# Tuning an antibody interface against a TUDOR domain-containing protein

The target is the hypervirulence associated protein TUDOR domain-containing protein from leotiomyceta, possibly a single domain of it.

Target sequence: MPLVIPGINNTSGGSSQDDWSHKLMGKTVTEGSSDVNSFAKKDLPETHRIVKPGDAMTMDHNPDRLNIHVDESGTVHNVNYG

Starting antibody Fv, with heavy (HC) and light (LC) chains each numbered sequentially: VH: QVQLQESGPGLVAPSQSLSITCTVSGFSPKYYIDNWVRQPPGKGLEWLGMIFENGFEAYNSALKSRLSISKDNSKSQVFLKMNSLHTDDTARYYCARRGTVRRTYWGQGTTLTVSS VL: DIVLTQSPASLSASVGETVTITCRASGNINGLLAWYQQKQGKSPQLLVYSASNLVDGVPSRFSGSGSGTQYSLKINSLQPEDFGSYYCQHHNNRTRTFGGGTKLEIK

The two are predicted to dock like this:
């Protein structure tokens, strides 16, 4: 249960972090179509990044970029903006 | 090093509720998934559910109406609650944490007996 | 939900033999299958993830393979420490269902 009510998102054209968490958590990202087990890469926001284990931290911060953190199996285990 | 320890009531009557606490120490990675797994005596492993570091929960669909997983990050604790216990719920209950798929840490498990 | 059917349920073998345990999924799990070993009285331990990736420290006599709905764990040249129970578990989707297990006993 989240401890924080999602704030008002600006009209930047993206879903809130909580909305993307509900769509992505526990799924894998694929080149195909979305289904109960996976989420199609083409359906992600234009500004996104898939973060793999061991990826170097970037020096930049982009508040409009959706970061999709995956484990070694490709399973999404966290979603955040930055 | 990383340690997980389950703590629960041991013996509970049918129709009552189970509450088990998993206390985690020595774990430093920022992202992880905590799983609850049970094993009835002499039987196989049954996955109950999981909670992600960010609070996202998922459950075994056959049991989800009776299960609740929660956590308290400030105490490094994860909780399993199960309502409406049956004798079939008699099992050893494990918590397990995975920070990456290459490493999974298990508690020793705690035994629950459901008996009148 | 995906059901994993593991076979055989039990098997006896001698030290030095090679054995293969199979796991069949009721639907495609895209290679996202793990294998666990559980020695008697101990907690389970992960051996293989994503069908064929050995966890660090797991002896190379263990190997996993498969795709789609058919997966297997092979143990070459069995050692005394390999006897115990083996479980497959899928990690494709928001559930983590286990197979029924295979008990590997010394002959």
């Amino acid at each position: 249960m989240p401890l924080v009510i999602p704030g008002i998102n600006n009209t930047s054209g993206g879903s809130s972090q909580d909305d993307w968490s509900h769509k992505l958590m526990g799924k894998t990202v694929t080149e195909g179509s979305s289904d109960v087990n996976s989420f199609a890469k083409k359906d992600l926001p234009e500004t996104h990044r898939i973060v793999k284990p061991g990826d170097a931290m970037t020096m930049d911060h982009n508040p409009d970029r959706l970061n999709i953190h995956v484990d070694e199996s490709g399973t999404v285990h966290n979603v955040n903006y930055g | 090093q990383v340690q997980l320890q389950e703590s629960g009531p041991g013996l509970v009557a049918p129709s009552q509720s189970l509450s088990i606490t998993c206390t985690v120490s020595g774990f430093s990675p920022k992202y992880y998934i905590d799983n609850w797994v049970r094993q009835p005596p002499g039987k196989g492993l049954e996955w109950l559910g999981m909670i992600f570091e960010n609070g996202f929960e998922a459950y075994n669909s056959a049991l989800k109406s009776r299960l609740s997983i929660s956590k308290d990050n400030s105490k490094s604790q994860v909780f399993l609650k199960m309502n409406s216990l049956h004798t079939d719920d008699t099992a050893r209950y494990y918590c397990a944490r995975r920070g990456t798929v290459r490493r999974t840490y298990w508690g020793q498990g705690t035994t629950l007996t459901v008996s009148s | 939900d995906i059901v994993l059917t593991q076979s055989p349920a039990s098997l006896s073998a001698s030290v030095g033999e090679t054995v293969t345990i199979t796991c069949r999924a009721s639907g495609n799990i895209n290679g996202l299958l793990a294998w666990y070993q559980q020695k008697q009285g101990k907690s389970p331990q992960l051996l293989v993830y994503s069908a064929s990736n050995l966890v660090d420290g797991v002896p190379s006599r263990f190997s996993g393979s498969g795709s789609g709905t058919q997966y297997s764990l092979k143990i070459n040249s069995l050692q005394p420490e390999d006897f115990g129970s083996y479980y497959c578990q899928h990690h494709n989707n928001r559930t983590r269902t286990f197979g029924g297990g295979t008990k590997l006993e010394i002959k």

Nothing here is measured: every structure and every effect on binding is a computed prediction.

## The heavy-chain aromatics around target Met25

In round 1, HC F56D sharply lowers predicted binding. HC Phe56, in CDR-H2, lies against target His22 and Met25, and with aspartate in its place the model cannot position the antibody reliably. A short, charged side chain is probably a poor substitute for a ring against methionine, since it covers less surface and is costly to strip of water. The starting design remains the incumbent, the best so far and the base for the next mutation.

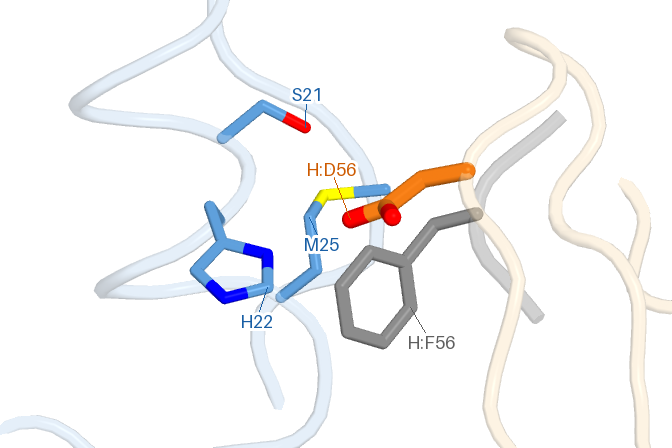
HC F56D beside target Ser21, His22 and Met25, with the old side chain in gray, the new one in orange and target residues in blue. Throughout, dashed lines are the polar contacts of just the one model drawn; some don't hold up in repeat predictions, and the text doesn't count them.

Round 2 tries HC F52Y/V101A; binding to the target drops, per the model. HC Phe52 rests on target Met25, Gly26 and His77, while HC Val101 in CDR-H3 touches target Glu72 and hydrogen-bonds to it through its own backbone. The variant has no dependable pose. The added hydroxyl or the trimmed valine could each be responsible, and neither mutation is kept.

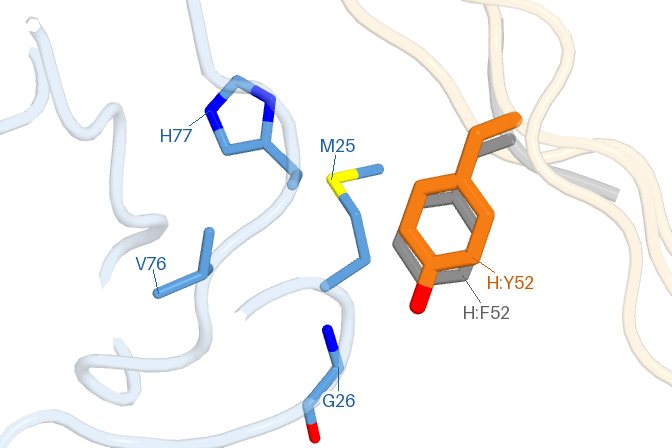
HC F52Y with target Met25, Gly26, Val76 and His77.

## CDR-L3 and CDR-H2 around target Gly26

In round 3, HC F56Y/LC N93G is expected to improve binding. HC Tyr56 preserves the ring's contacts with target His22 and Met25. In CDR-L3, LC Asn93 gives up its packing and hydrogen bond with target Asn37, and the new glycine forms a backbone-to-backbone hydrogen bond with target Gly26. Glycine may let the loop approach more closely, though its effect cannot be separated from the tyrosine's. Both mutations enter the new incumbent.

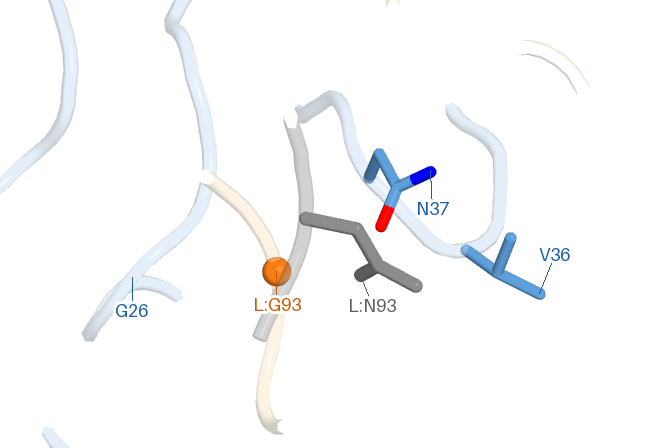
LC N93G with target Gly26, Val36 and Asn37.

Introducing HC Y56R/LC G93Y in round 4 greatly lowers the modelled affinity. The ring against target His22 and Met25 becomes a flexible cation, and the glycine bonded to target Gly26 acquires a bulky side chain. No trustworthy complex emerges. Lost aromatic packing and a crowded CDR-L3 are both plausible causes, and the incumbent stands.

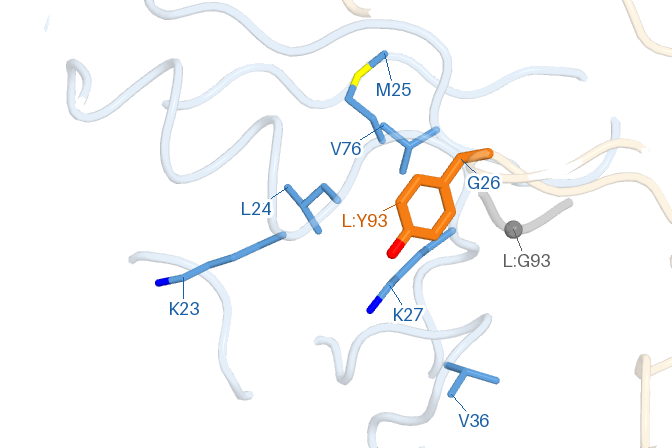
LC G93Y laid onto the earlier design's pose, near target Met25, Gly26, Lys27 and Val36.

In round 5, LC N92T keeps predicted binding about steady. Like the asparagine, LC Thr92 leans on target Asn37, and it adds a hydrogen bond to the backbone of target Gly26. LC Arg94 also gains one to the backbone of target Lys23. Such bonds often just replace bonds to water, which may be why they bring no clear benefit. The mutation is not carried forward.

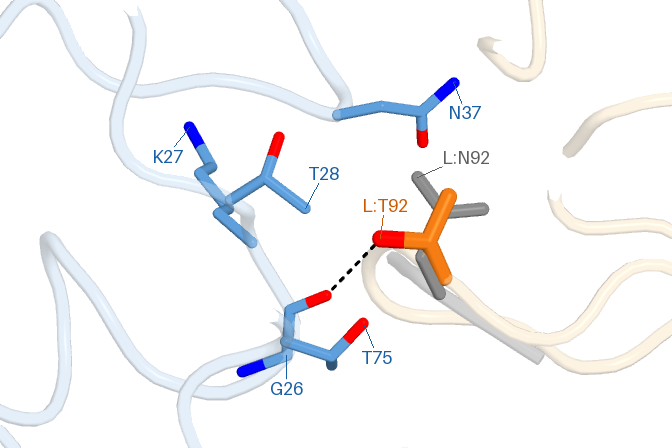
LC N92T with target Gly26, Lys27, Thr28, Asn37 and Thr75.

Round 6 tries LC N30D/G93D; computed binding falls steeply. LC Asn30 in CDR-L1 only grazes target Ser38, whereas LC Gly93 makes the backbone bond to target Gly26. With both turned to aspartate, the model finds no convincing placement. A carboxylate at the close backbone contact is the more obvious suspect, but the pairing leaves that unproven. The incumbent is unchanged.

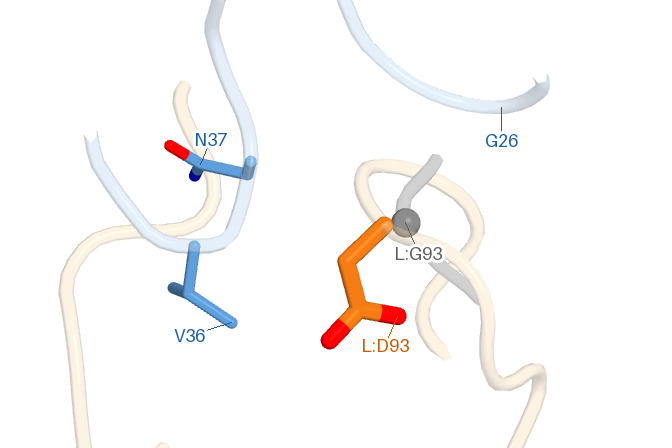
LC G93D with target Gly26, Val36 and Asn37.

## The rings of CDR-H2

In round 7, HC F52L is expected to weaken binding severely. Leucine keeps the hydrophobic character that HC Phe52 presents to target Met25, Gly26 and His77, yet the pose becomes uncertain. Because this mutation comes alone, it suggests that the site needs the size or flat face of a ring as well as a nonpolar surface. The phenylalanine stays.

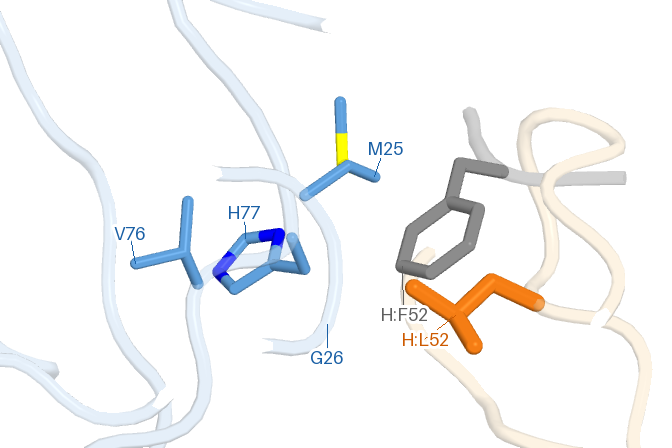
HC F52L with target Met25, Gly26, Val76 and His77.

Introducing HC Y56E in round 8 greatly lowers predicted affinity. The tyrosine's packing on target His22 and Met25 gives way to a complex the model cannot settle. Glutamate reaches farther than the aspartate of round 1 and also fares badly, so the likely trouble is the negative charge, the missing ring or both. The incumbent keeps its tyrosine.

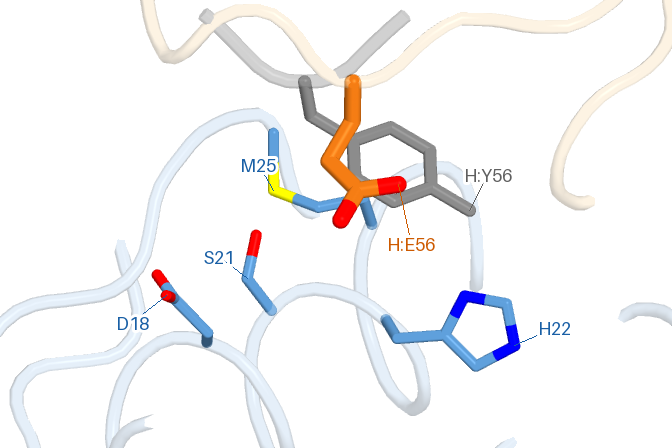
HC Y56E with target Asp18, Ser21, His22 and Met25.

## Around target Thr28 and Thr75

In round 9, LC N30I/N92T leaves modelled binding roughly where it is. LC Ile30 packs against target Thr28, replacing a faint contact with target Ser38. LC Thr92 trades the asparagine's packing on target Asn37 for hydrogen bonds to target Thr28, Thr75 and the Gly26 backbone. As in round 5, a richer polar network yields no clear gain, and the incumbent holds.

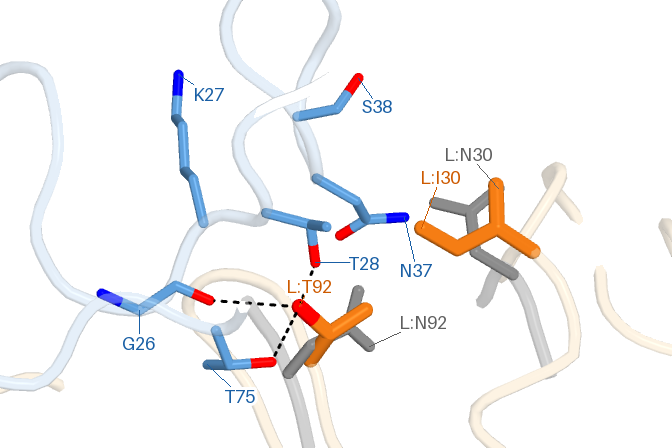
LC N30I/N92T with target Gly26, Thr28, Asn37, Ser38 and Thr75.

Round 10 tries HC F52I/LC R96K; binding drops sharply, per the model. The ring on target Met25, Gly26 and His77 is removed along with an arginine that merely brushes target Thr75, and no reliable pose remains. Given the leucine result, losing the ring is the likelier cause, although the lysine may contribute. Both are discarded.

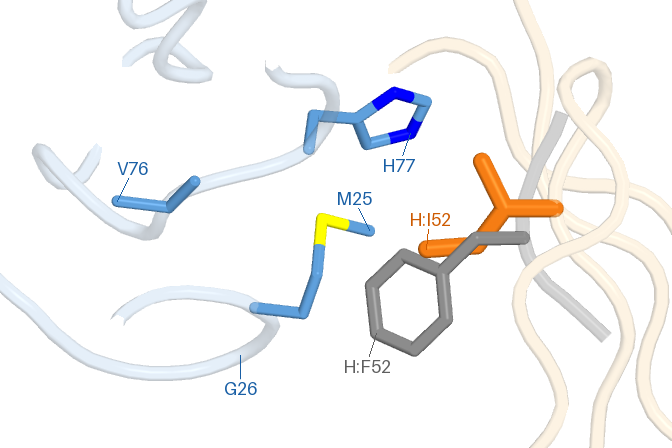
HC F52I laid onto the earlier design's pose, with target Met25, Gly26, Val76 and His77.

## CDR-H1 beside target His69 and His77

In round 11, HC Y31R is expected to improve binding. In the incumbent, HC Tyr31 hydrogen-bonds to target His69 and lies against His69, His77 and Asn78. Arginine keeps the His77 contact, reaches target Asp71 and hydrogen-bonds to the backbone of target Val70. A long, positive side chain may suit this spot next to an acidic residue.

The rest of the interface shifts too, so the gain need not be local. HC Phe52 picks up target Thr75, the backbone bond of LC Gly93 moves from target Gly26 to Thr28, and HC Asn54 loses its bond to target Asn78. This variant becomes the incumbent.

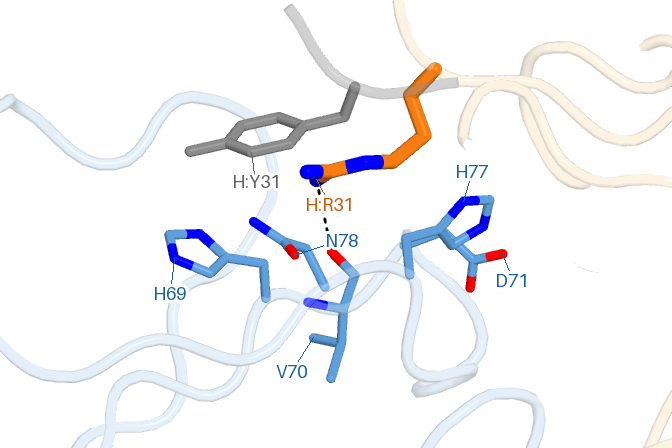
HC Y31R with target His69, Val70, Asp71, His77 and Asn78.

## The light chain at target Asn37 and Ser73

Introducing LC T95Y in round 12 lowers computed affinity. The threonine scarcely reaches target Asn37, and the larger tyrosine still only skims Val36 and Asn37. Elsewhere, HC Arg98 and LC Asn92 gain hydrogen bonds to target Ser73, and LC His90 meets target Asn37. In exchange, HC Glu53 stops packing against target His77, and the bonds from LC Asn30 to target Ser38 and from LC Gly93 to target Thr28 disappear. The bulk seems to rearrange the interface while adding little itself, and it is not kept.

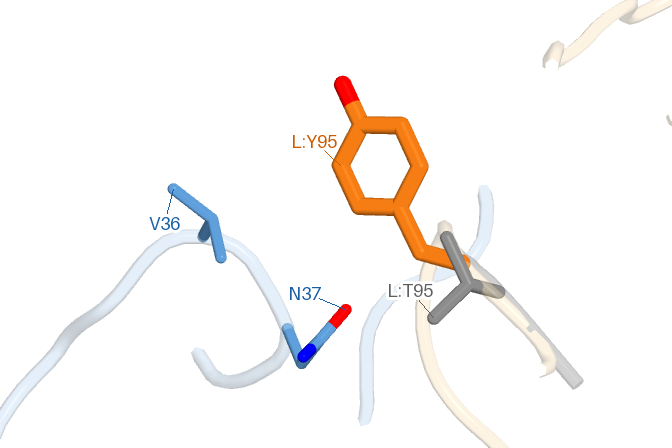
LC T95Y with target Val36 and Asn37.

In round 13, LC L32R strongly lowers predicted binding. LC Leu32 sits against target Thr28 and Ser73. Arginine retains the first contact and hydrogen-bonds to the Ser73 backbone, which looks harmless locally. On the heavy chain, however, packing is lost between HC Arg31 and target Asp71, HC Ile33 and target His77, and HC Phe52 and target Thr75. Accommodating the longer, charged side chain may tilt the antibody away from these contacts. The leucine stays.

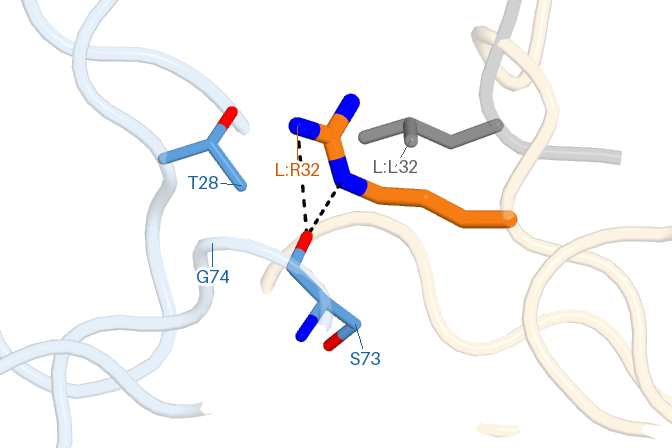
LC L32R with target Thr28, Ser73 and Gly74.

## Between target Met25 and His77

Round 14 tries HC F52Y alone; modelled binding falls sharply. Tyrosine still touches target Met25 and His77 but loses the phenylalanine's contacts with Gly26 and Thr75. Hydrogen bonds form from HC Asn54 to target Asn78 and from LC Gly93 to target Gly26, while LC Asn92 switches its bond from target Thr28 to Asn37. HC Val101 loses target Ser73, and LC Asn30 its bond to target Ser38. The site appears too closely fitted to accept even an extra hydroxyl, and the incumbent remains.

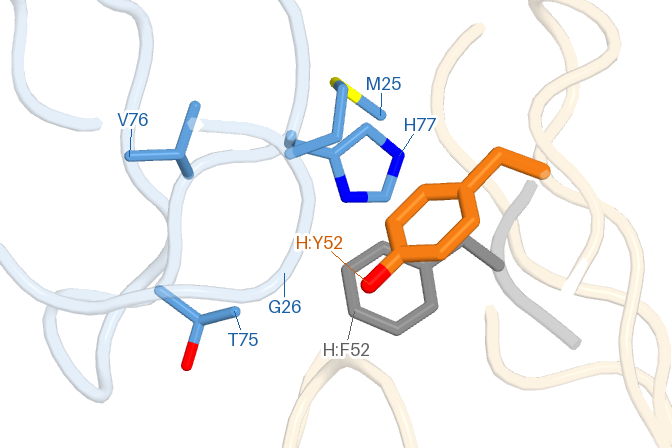
HC F52Y with target Met25, Gly26, Thr75, Val76 and His77.

In round 15, HC N54H/LC R94Y is expected to weaken binding greatly. HC Asn54 hydrogen-bonds to the backbone of target His77. LC Arg94 bonds to the backbones of target His22 and Met25, uses its own backbone to bond to target Asn37, and lies along target Gly26 and Lys27 despite the lysine's like charge. The variant cannot be placed with confidence. Tyrosine probably cannot reproduce arginine's spread of hydrogen-bond donors, but the histidine could also be disruptive. Neither is adopted.

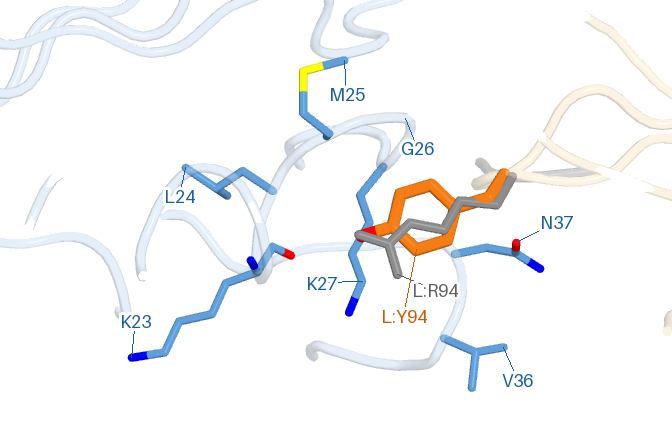
LC R94Y laid onto the earlier design's pose, near target Met25, Gly26, Lys27 and Asn37.

## The heavy- and light-chain flanks

Introducing HC R31M/G55W in round 16 greatly lowers predicted affinity. Methionine lacks the charge and side-chain donors that HC Arg31 brings to target Val70, Asp71 and His77. HC Gly55 has no consistent target contact, but tryptophan there might distort the loop carrying HC Phe52 and Tyr56. With no dependable pose, both explanations stay open, and the incumbent stands.

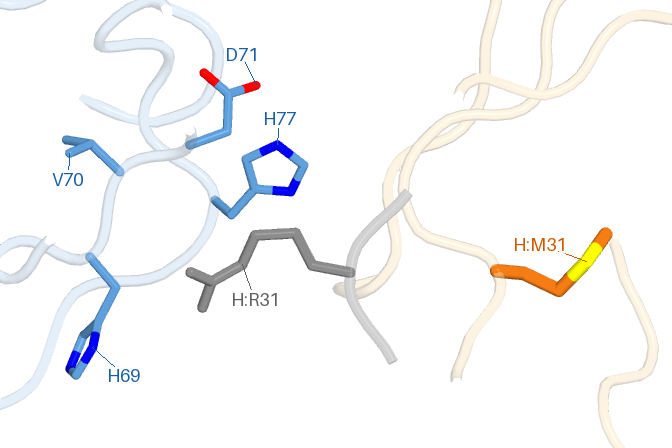
HC R31M laid onto the earlier design's pose, with target His69, Val70, Asp71 and His77.

In round 17, HC Y32P/LC N92F raises predicted binding. HC Tyr32 only grazes target His77, and the proline makes no lasting contact. LC Phe92 replaces a hydrogen bond to target Thr28 with packing across Thr28, Thr30 and Asn37. Meanwhile, HC Arg31 leaves target Val70 and Asp71 for His69, and HC Glu53 loses a hydrogen bond to target His77. The ring's broader coverage could explain the gain, as could a proline stiffening CDR-H1, since neither is tested alone. Both are carried forward.

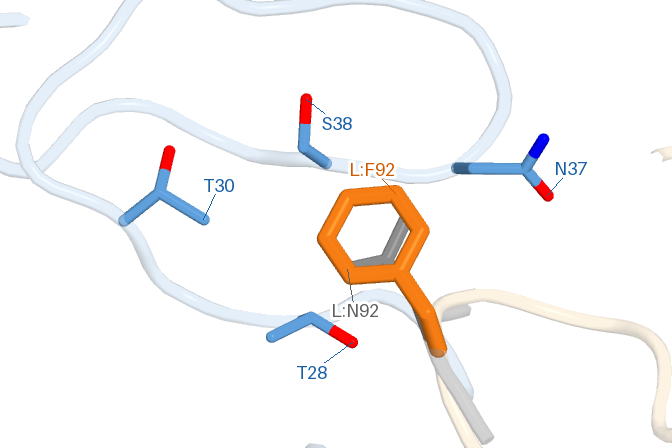
LC N92F with target Thr28, Thr30, Asn37 and Ser38.

## The whole interface

The round 17 design is the best overall, carrying HC Y31R/Y32P/F56Y and LC N92F/N93G. It is predicted to bind far better than the starting antibody, and its interface is modelled with confidence.

Final design: VH: QVQLQESGPGLVAPSQSLSITCTVSGFSPKRPIDNWVRQPPGKGLEWLGMIFENGYEAYNSALKSRLSISKDNSKSQVFLKMNSLHTDDTARYYCARRGTVRRTYWGQGTTLTVSS VL: DIVLTQSPASLSASVGETVTITCRASGNINGLLAWYQQKQGKSPQLLVYSASNLVDGVPSRFSGSGSGTQYSLKINSLQPEDFGSYYCQHHFGRTRTFGGGTKLEIK

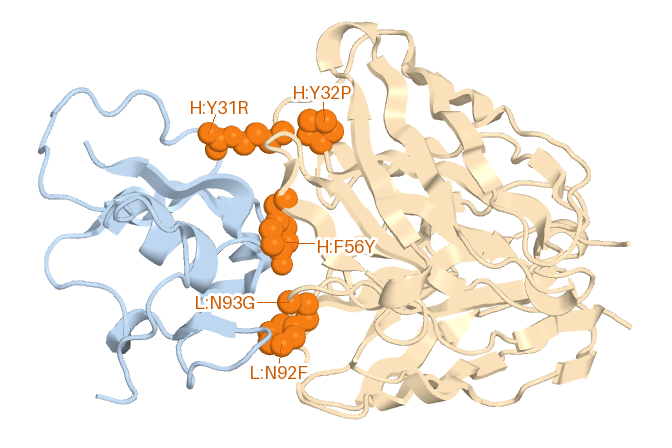
The whole final complex, with the target in pale blue, the binder in pale orange and side chains that differ from the start as orange spheres.

The predictions favor an aromatic core in CDR-H2. HC Phe52 covers target Met25, Gly26, Thr75 and His77, and no tested replacement matches it. HC position 56 suits tyrosine or phenylalanine against target Met25. Beside this core, HC Arg31 is preferred to tyrosine near target His69 and His77, while HC Ile33 and Asn54 also engage His77 and HC Val101 rests on target Glu72.

On the light chain, the favored design has Arg94 bonding to the target backbone at His22 and Met25, a minimal Gly93 bonding to target Thr28, and Phe92 spread over target Thr28, Thr30 and Asn37. The support for those choices comes from paired mutations. LC Leu32 and His91 hold target Ser73.

The predictions argue against acids at HC 56, aliphatic side chains or an added hydroxyl at HC 52, arginine at LC 32 and tyrosine at LC 95. Less certainly, they disfavor bulk or negative charge at LC 93. They give little reward for extra hydrogen bonds alone, especially when the heavy chain's packing around target His77 is lost in exchange.